The target was a DUF1902 domain-containing protein: MKEWEVIFADQKGEPSALLLHAEHCPSEEDAARAIRSHLFPVMDELDLNDFQDRIISPTARWLKEHSGVTITSIHEVP

The starting binder was a nanobody, numbered sequentially along its chain: EVQLVESGGGLVQAGDSLRLSCTASGRTLSSDRMAWFRQAPGKEREFVSVIKRTGGSADYADSVRGRFSISADSAKNTVYLQMNSLKPEDTAVYYCAVHEPLGYNTPDSTLYKLHWGQGTQVTVSS

All structures and effects described here were computed, and none was measured by experiment.

## Variant 1: positions 99 and 106

Computationally, the binder carrying H to G at position 99 and T to V at position 106, both in CDR3, bound comparably to the starting design. Neither could be placed reliably on the target, so the start remained the running best.

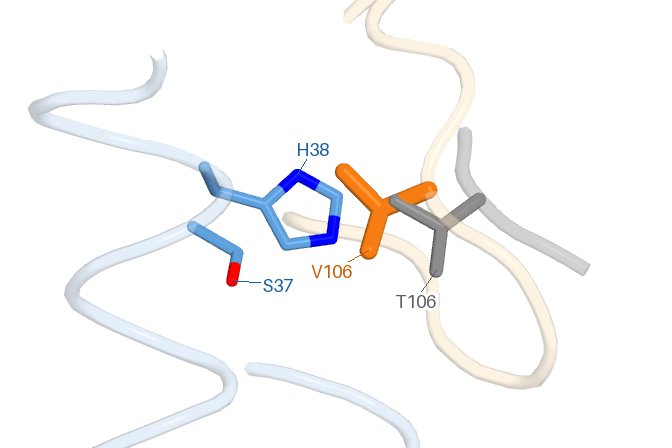
T to V at binder position 106 near target S37 and H38, with the old side chain gray, the new one orange and target residues blue. Each close-up shows one of several predicted models, with close polar atoms joined by dashes; the description keeps to bonds found in a majority of the models.

## Variant 2: positions 57 and 110

S to R at position 57 in CDR2, with T to N at position 110 in CDR3, was expected to make binding neither stronger nor weaker. The binding mode stayed uncertain, and neither mutation was kept.

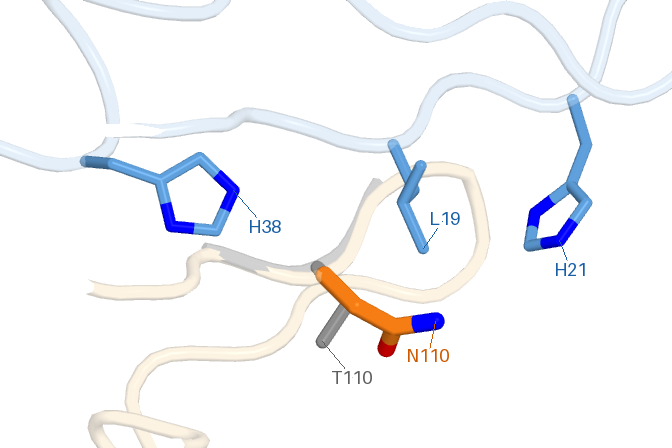
T to N at binder position 110, with target L19, H21 and H38.

## Variant 3: position 111

With L to H at position 111 in CDR3, the complex was predicted to form less readily. A hydrophobic side chain had become polar, but no dependable pose showed why that mattered. The leucine stayed.

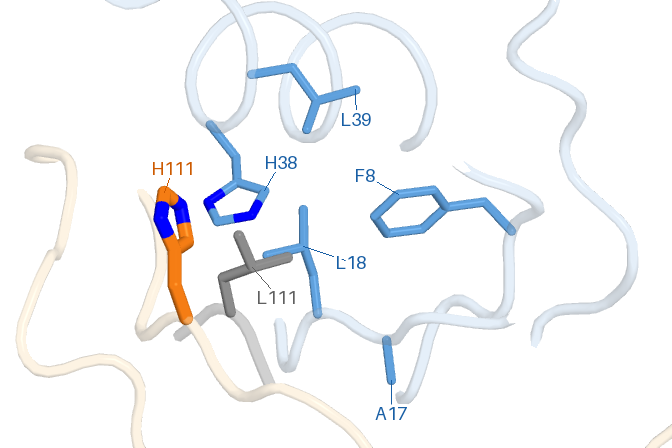
L to H at binder position 111, with target F8, L18 and H38.

## Variant 4: position 33

Computationally, the binder carrying R to N at position 33 in CDR1 bound less favorably than the running best. The rejected mutation removed a positive charge, though the models were too uncertain to tie that to a contact.

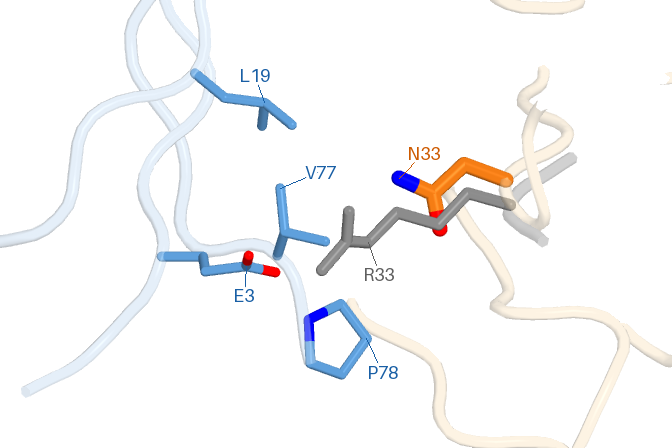
R to N at binder position 33, with target E3, L19 and P78.

## Variant 5: position 109

There was reason to expect weaker binding from S to D at position 109 in CDR3. It added a negative charge in surroundings that remained unresolved, and it was dropped.

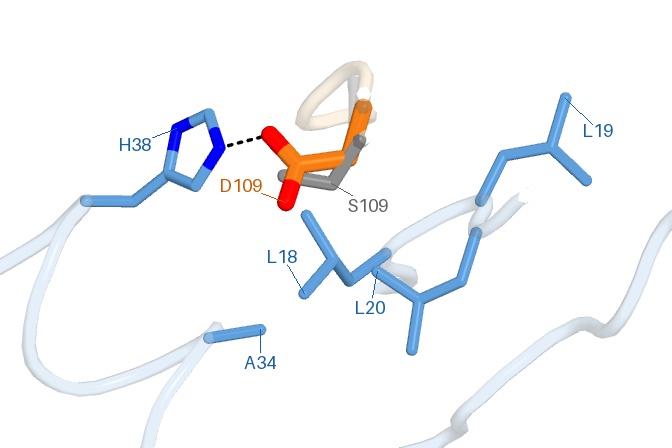
S to D at binder position 109, with target L18, L20 and H38.

## Variant 6: positions 58 and 59

With A to S at position 58 and D to S at position 59, both in CDR2, the complex was predicted to form more readily. A credible pose emerged: binder S59 hydrogen-bonded to the backbone of target E76, while binder S58 grazed target P78. Removing a negative charge beside a glutamate may have helped, though the mutations came together. This became the running best.

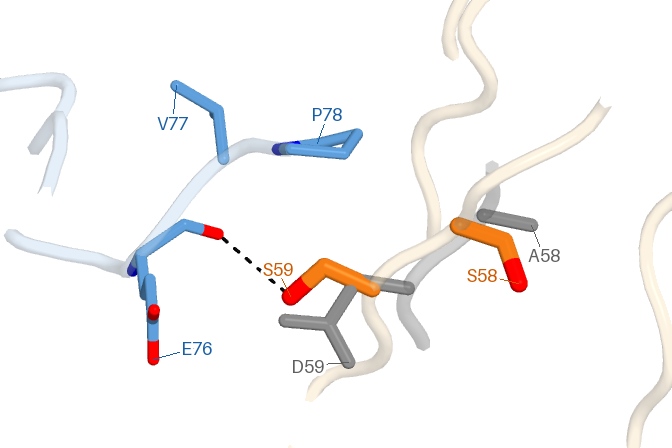
A to S at binder position 58 and D to S at 59, with target E76, V77 and P78.

## Variant 7: position 104

Computationally, the binder carrying Y to F at position 104 in CDR3 bound comparably to the running best. Both rings only brushed target H38, suggesting that the hydroxyl contributed little. The tyrosine stayed.

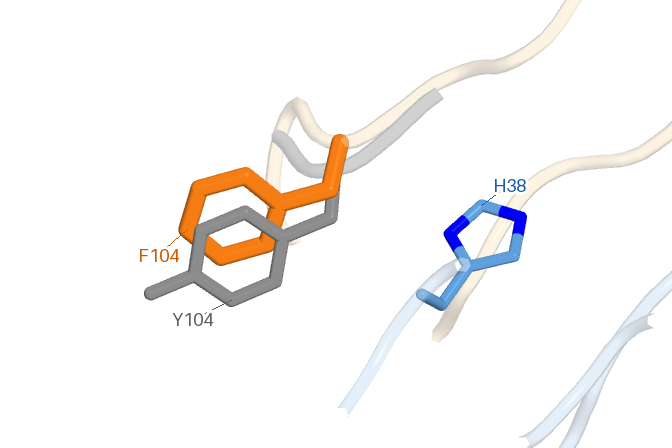
Y to F at binder position 104, with target H38.

## Variant 8: position 99

H to Y at position 99 was expected to strengthen binding. The histidine had hydrogen-bonded to target E5 and rested against target L19. The tyrosine kept that bond and lay against target E5 and A17 instead, so its longer ring plausibly fitted these strands better.

Other contacts shifted too. Binder K52 gained a salt bridge to target E3, and binder R33 and R45 met target L19 and P15, respectively. Binder R33 and K52 let go of target P78, and binder V50 of target V77. The variant became the running best.

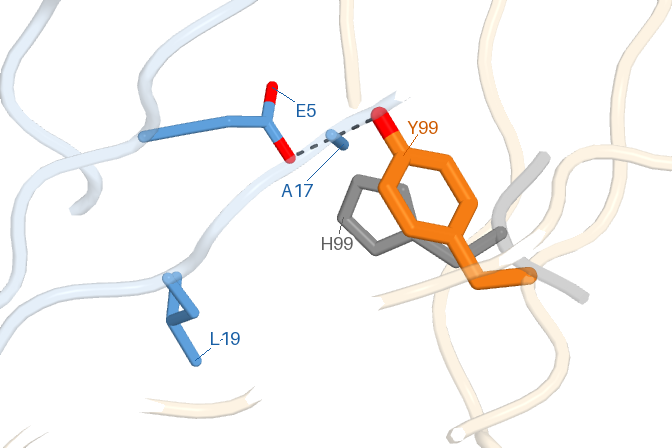
H to Y at binder position 99, with target E5, A17 and L19.

## Variant 9: positions 33 and 106

With R to L at position 33 and T to Y at position 106, the complex was predicted to form much more readily. Binder T106 had hardly reached target H38, whereas the tyrosine settled against both S37 and H38 on the target's helix. Binder L33 gave up the arginine's salt bridge to target E3 and kept only a glancing contact with target L19, while binder Y112 lost its packing against target A17.

Better coverage of the helix was a plausible explanation, but neither mutation could be credited alone. Both were carried forward.

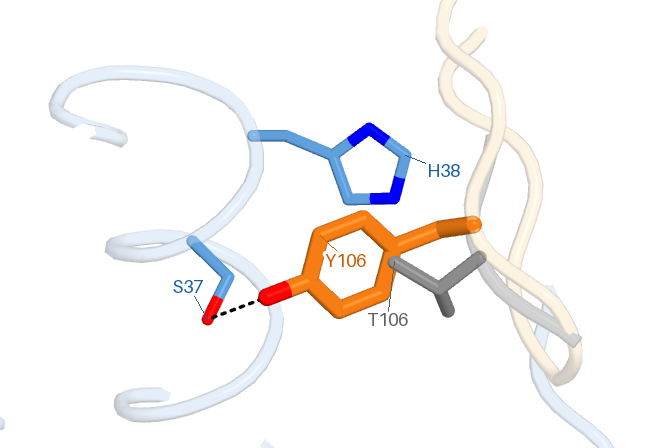
T to Y at binder position 106, with target S37 and H38.

## Variant 10: positions 106 and 109

Computationally, the binder carrying Y to H at position 106 and S to G at position 109 bound far less favorably than the running best, and no reliable pose remained. Binder Y106 had covered the helix, while binder S109 had nestled against target L18 and L20 and hydrogen-bonded to target H38. Glycine offered no hydroxyl and may also have loosened the loop. The pair was discarded.

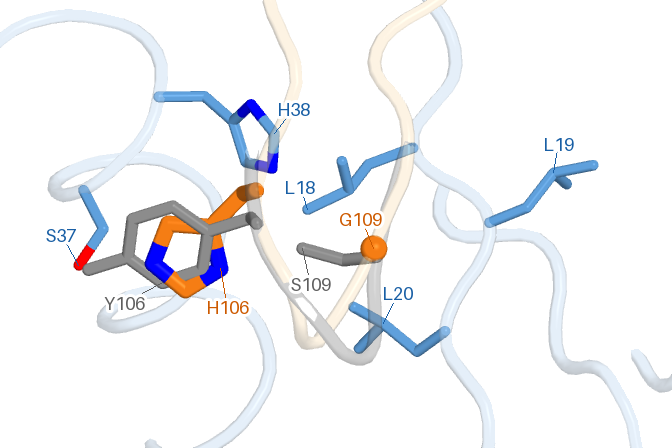
Y to H at binder position 106 and S to G at 109, with target L18, L20, S37 and H38.

## Variant 11: positions 57 and 59

There was reason to expect much weaker binding from S to M at position 57 with S to I at position 59. The binder's serines had hydrogen-bonded to the backbone of target P78 and E76, respectively. Their hydrophobic replacements merely leaned on this tail, and binder F47 lost contact with target I7. Packing apparently could not replace the polar bonds, and both serines stayed.

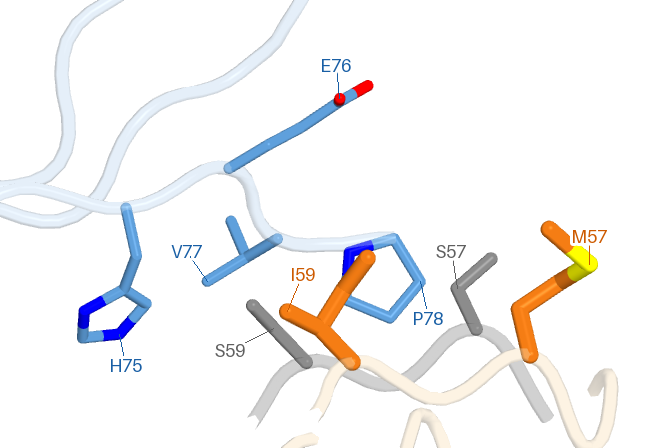
S to M at binder position 57 and S to I at 59, with target E76 and P78.

## Variant 12: position 108

With D to T at position 108 in CDR3, the complex was predicted to form about as readily. Both residues hydrogen-bonded to target H21 from backbone to backbone, which probably explained the tolerance. Binder Y112 regained packing against target A17, but the running best was unchanged.

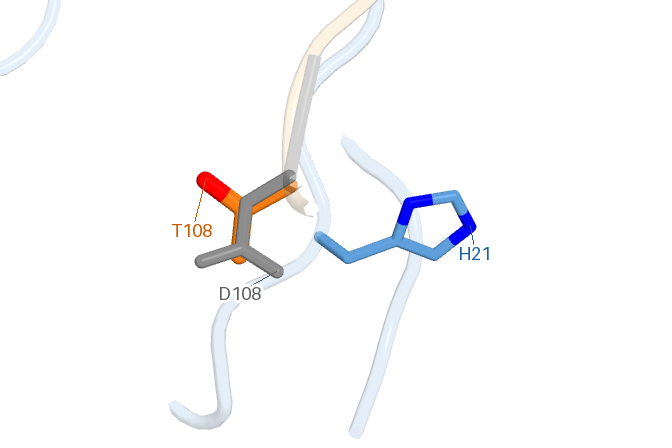
D to T at binder position 108, with target H21.

## Variant 13: positions 99 and 104

Computationally, the binder carrying Y to H at position 99 and Y to R at position 104 bound far less favorably than the running best. Binder H99 kept the hydrogen bond to target E5 but lost the packing on E5 and A17. Binder R104 reached target P41 in place of H38.

Despite some gains elsewhere, binder framework residues F37 and F47 came away from target P15 and I7. The result agreed with the earlier preference for Y99, although the arginine may have contributed. Neither mutation was kept.

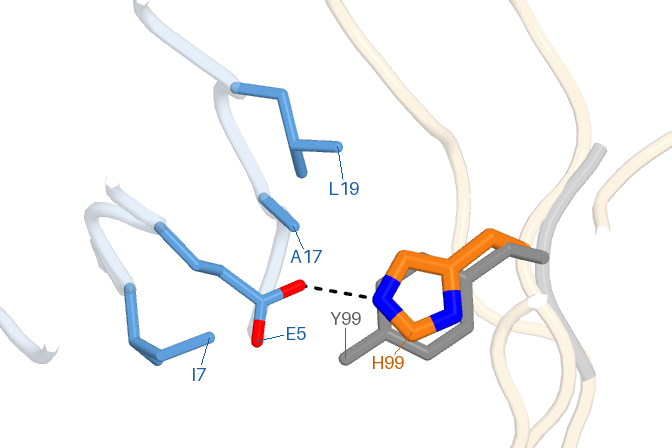
Y to H at binder position 99, with target E5, A17 and L19.

## Variant 14: positions 99 and 108

Y to F at position 99, with D to Y at position 108, was expected to weaken binding greatly. Binder F99 still lay against target E5 and A17 but had no hydroxyl to bond with E5. Binder Y108 kept its backbone bond to target H21 and added packing on target M1 and H21. The missing hydroxyl was the likelier cause, though the bulk at 108 was not tested separately. Both were rejected.

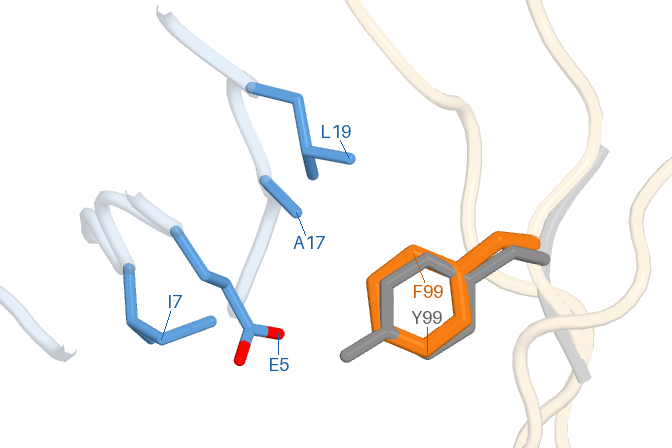
Y to F at binder position 99, with target E5, A17 and L19.

## Variant 15: position 59

With S to D at position 59, the complex was predicted to form much less readily. The restored aspartate pressed against target H75 and E76 without the serine's bond to the E76 backbone, and binder F37 lost target P15. Aspartate is a poor hydrogen-bond donor and was probably repelled by the glutamate. This lone reversal supported a real role for S59, which stayed.

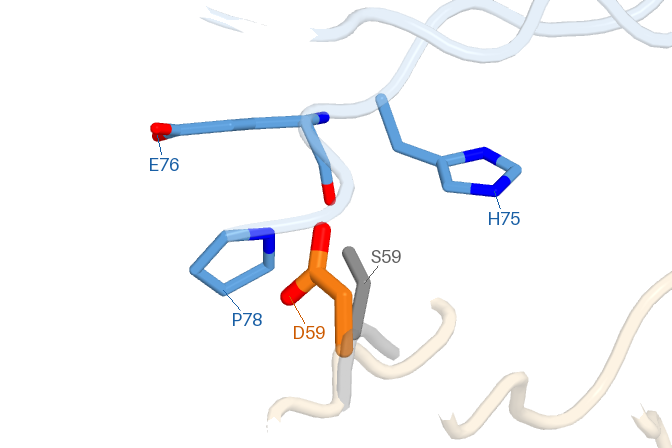
S to D at binder position 59, with target H75, E76 and P78.

## Variant 16: position 106

Computationally, the binder carrying only Y to H at position 106 bound comparably to the running best. Histidine preserved the packing on target S37 and H38 and added hydrogen bonding to S37, including its backbone. Either ring seemed adequate, which pointed to the glycine at 109 as the main problem in variant 10. The tyrosine was retained.

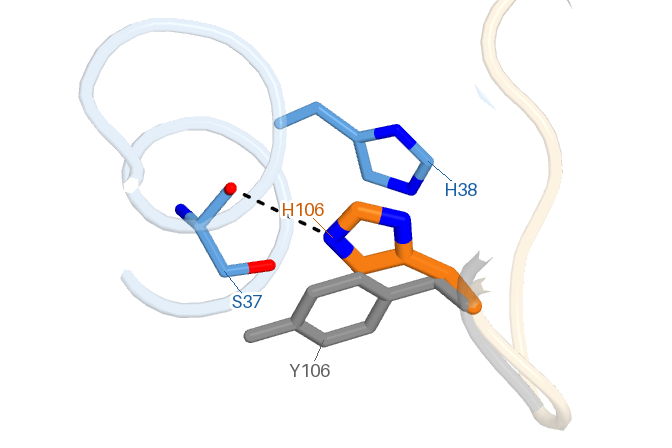
Y to H at binder position 106, with target S37 and H38.

## Variant 17: positions 99 and 104

There was reason to expect much weaker binding from Y to T at position 99 with Y to L at position 104. Binder T99 lost the hydrogen bond to target E5 and scarcely reached E5 or A17. Binder L104, like the tyrosine, only skimmed target H38.

The binder gained contacts at target V77 and P78, but its framework lost packing on target I7 and P15. The short threonine was the more probable cause, although it was not isolated. Both mutations were dropped.

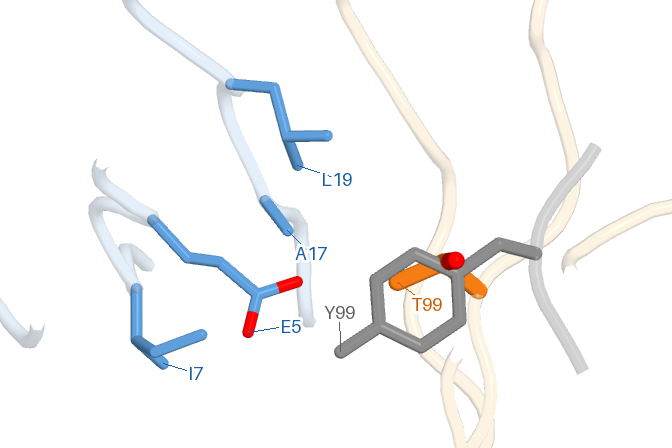
Y to T at binder position 99, with target E5, A17 and L19.

## What the target wants

The overall best was variant 9, with a confidently modelled interface and far better predicted binding than the start. It carried R to L at position 33, A to S at 58, D to S at 59, H to Y at 99 and T to Y at 106.

Its sequence was: EVQLVESGGGLVQAGDSLRLSCTASGRTLSSDLMAWFRQAPGKEREFVSVIKRTGGSSSYADSVRGRFSISADSAKNTVYLQMNSLKPEDTAVYYCAVYEPLGYNYPDSTLYKLHWGQGTQVTVSS

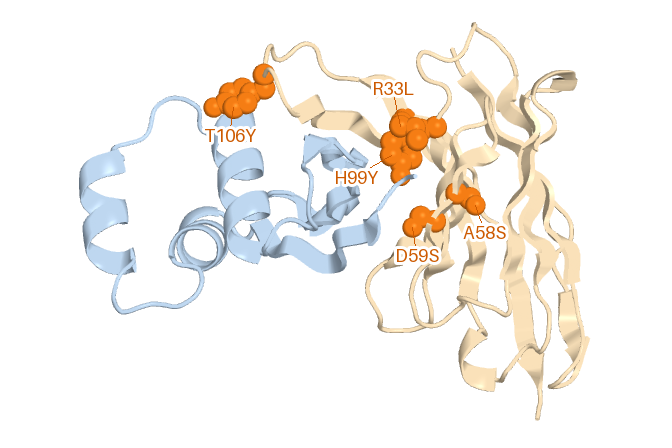
The final complex, with the target pale blue, the binder pale orange and side chains that differ from the start as orange spheres.

In the model, binder residues 108, 110 and 112 ran along a target strand, bonding backbone to backbone with H21, L19 and A17. Binder L111 sat against target F8, L18 and H38. The binder's framework residues F37, R45, F47 and W116 together covered target I7, P15 and H75, and binder K52 paired with target E3.

The predictions favor tyrosine at binder position 99, where it both packs and hydrogen-bonds to target E5, and a tyrosine or histidine ring at 106 against the helix. They favor small hydroxyl side chains at 59 and probably at 57 and 109, along with a hydrophobic leucine at 111. Position 104 tolerated phenylalanine and 108 threonine, while the separate value of L33 and S58 remained unknown. The predictions argue against aspartate at 59 or 109 and, less directly, against glycine at 109, hydrophobic replacements for the serines at 57 and 59, and any residue at 99 that gives up either the packing or the hydrogen bond.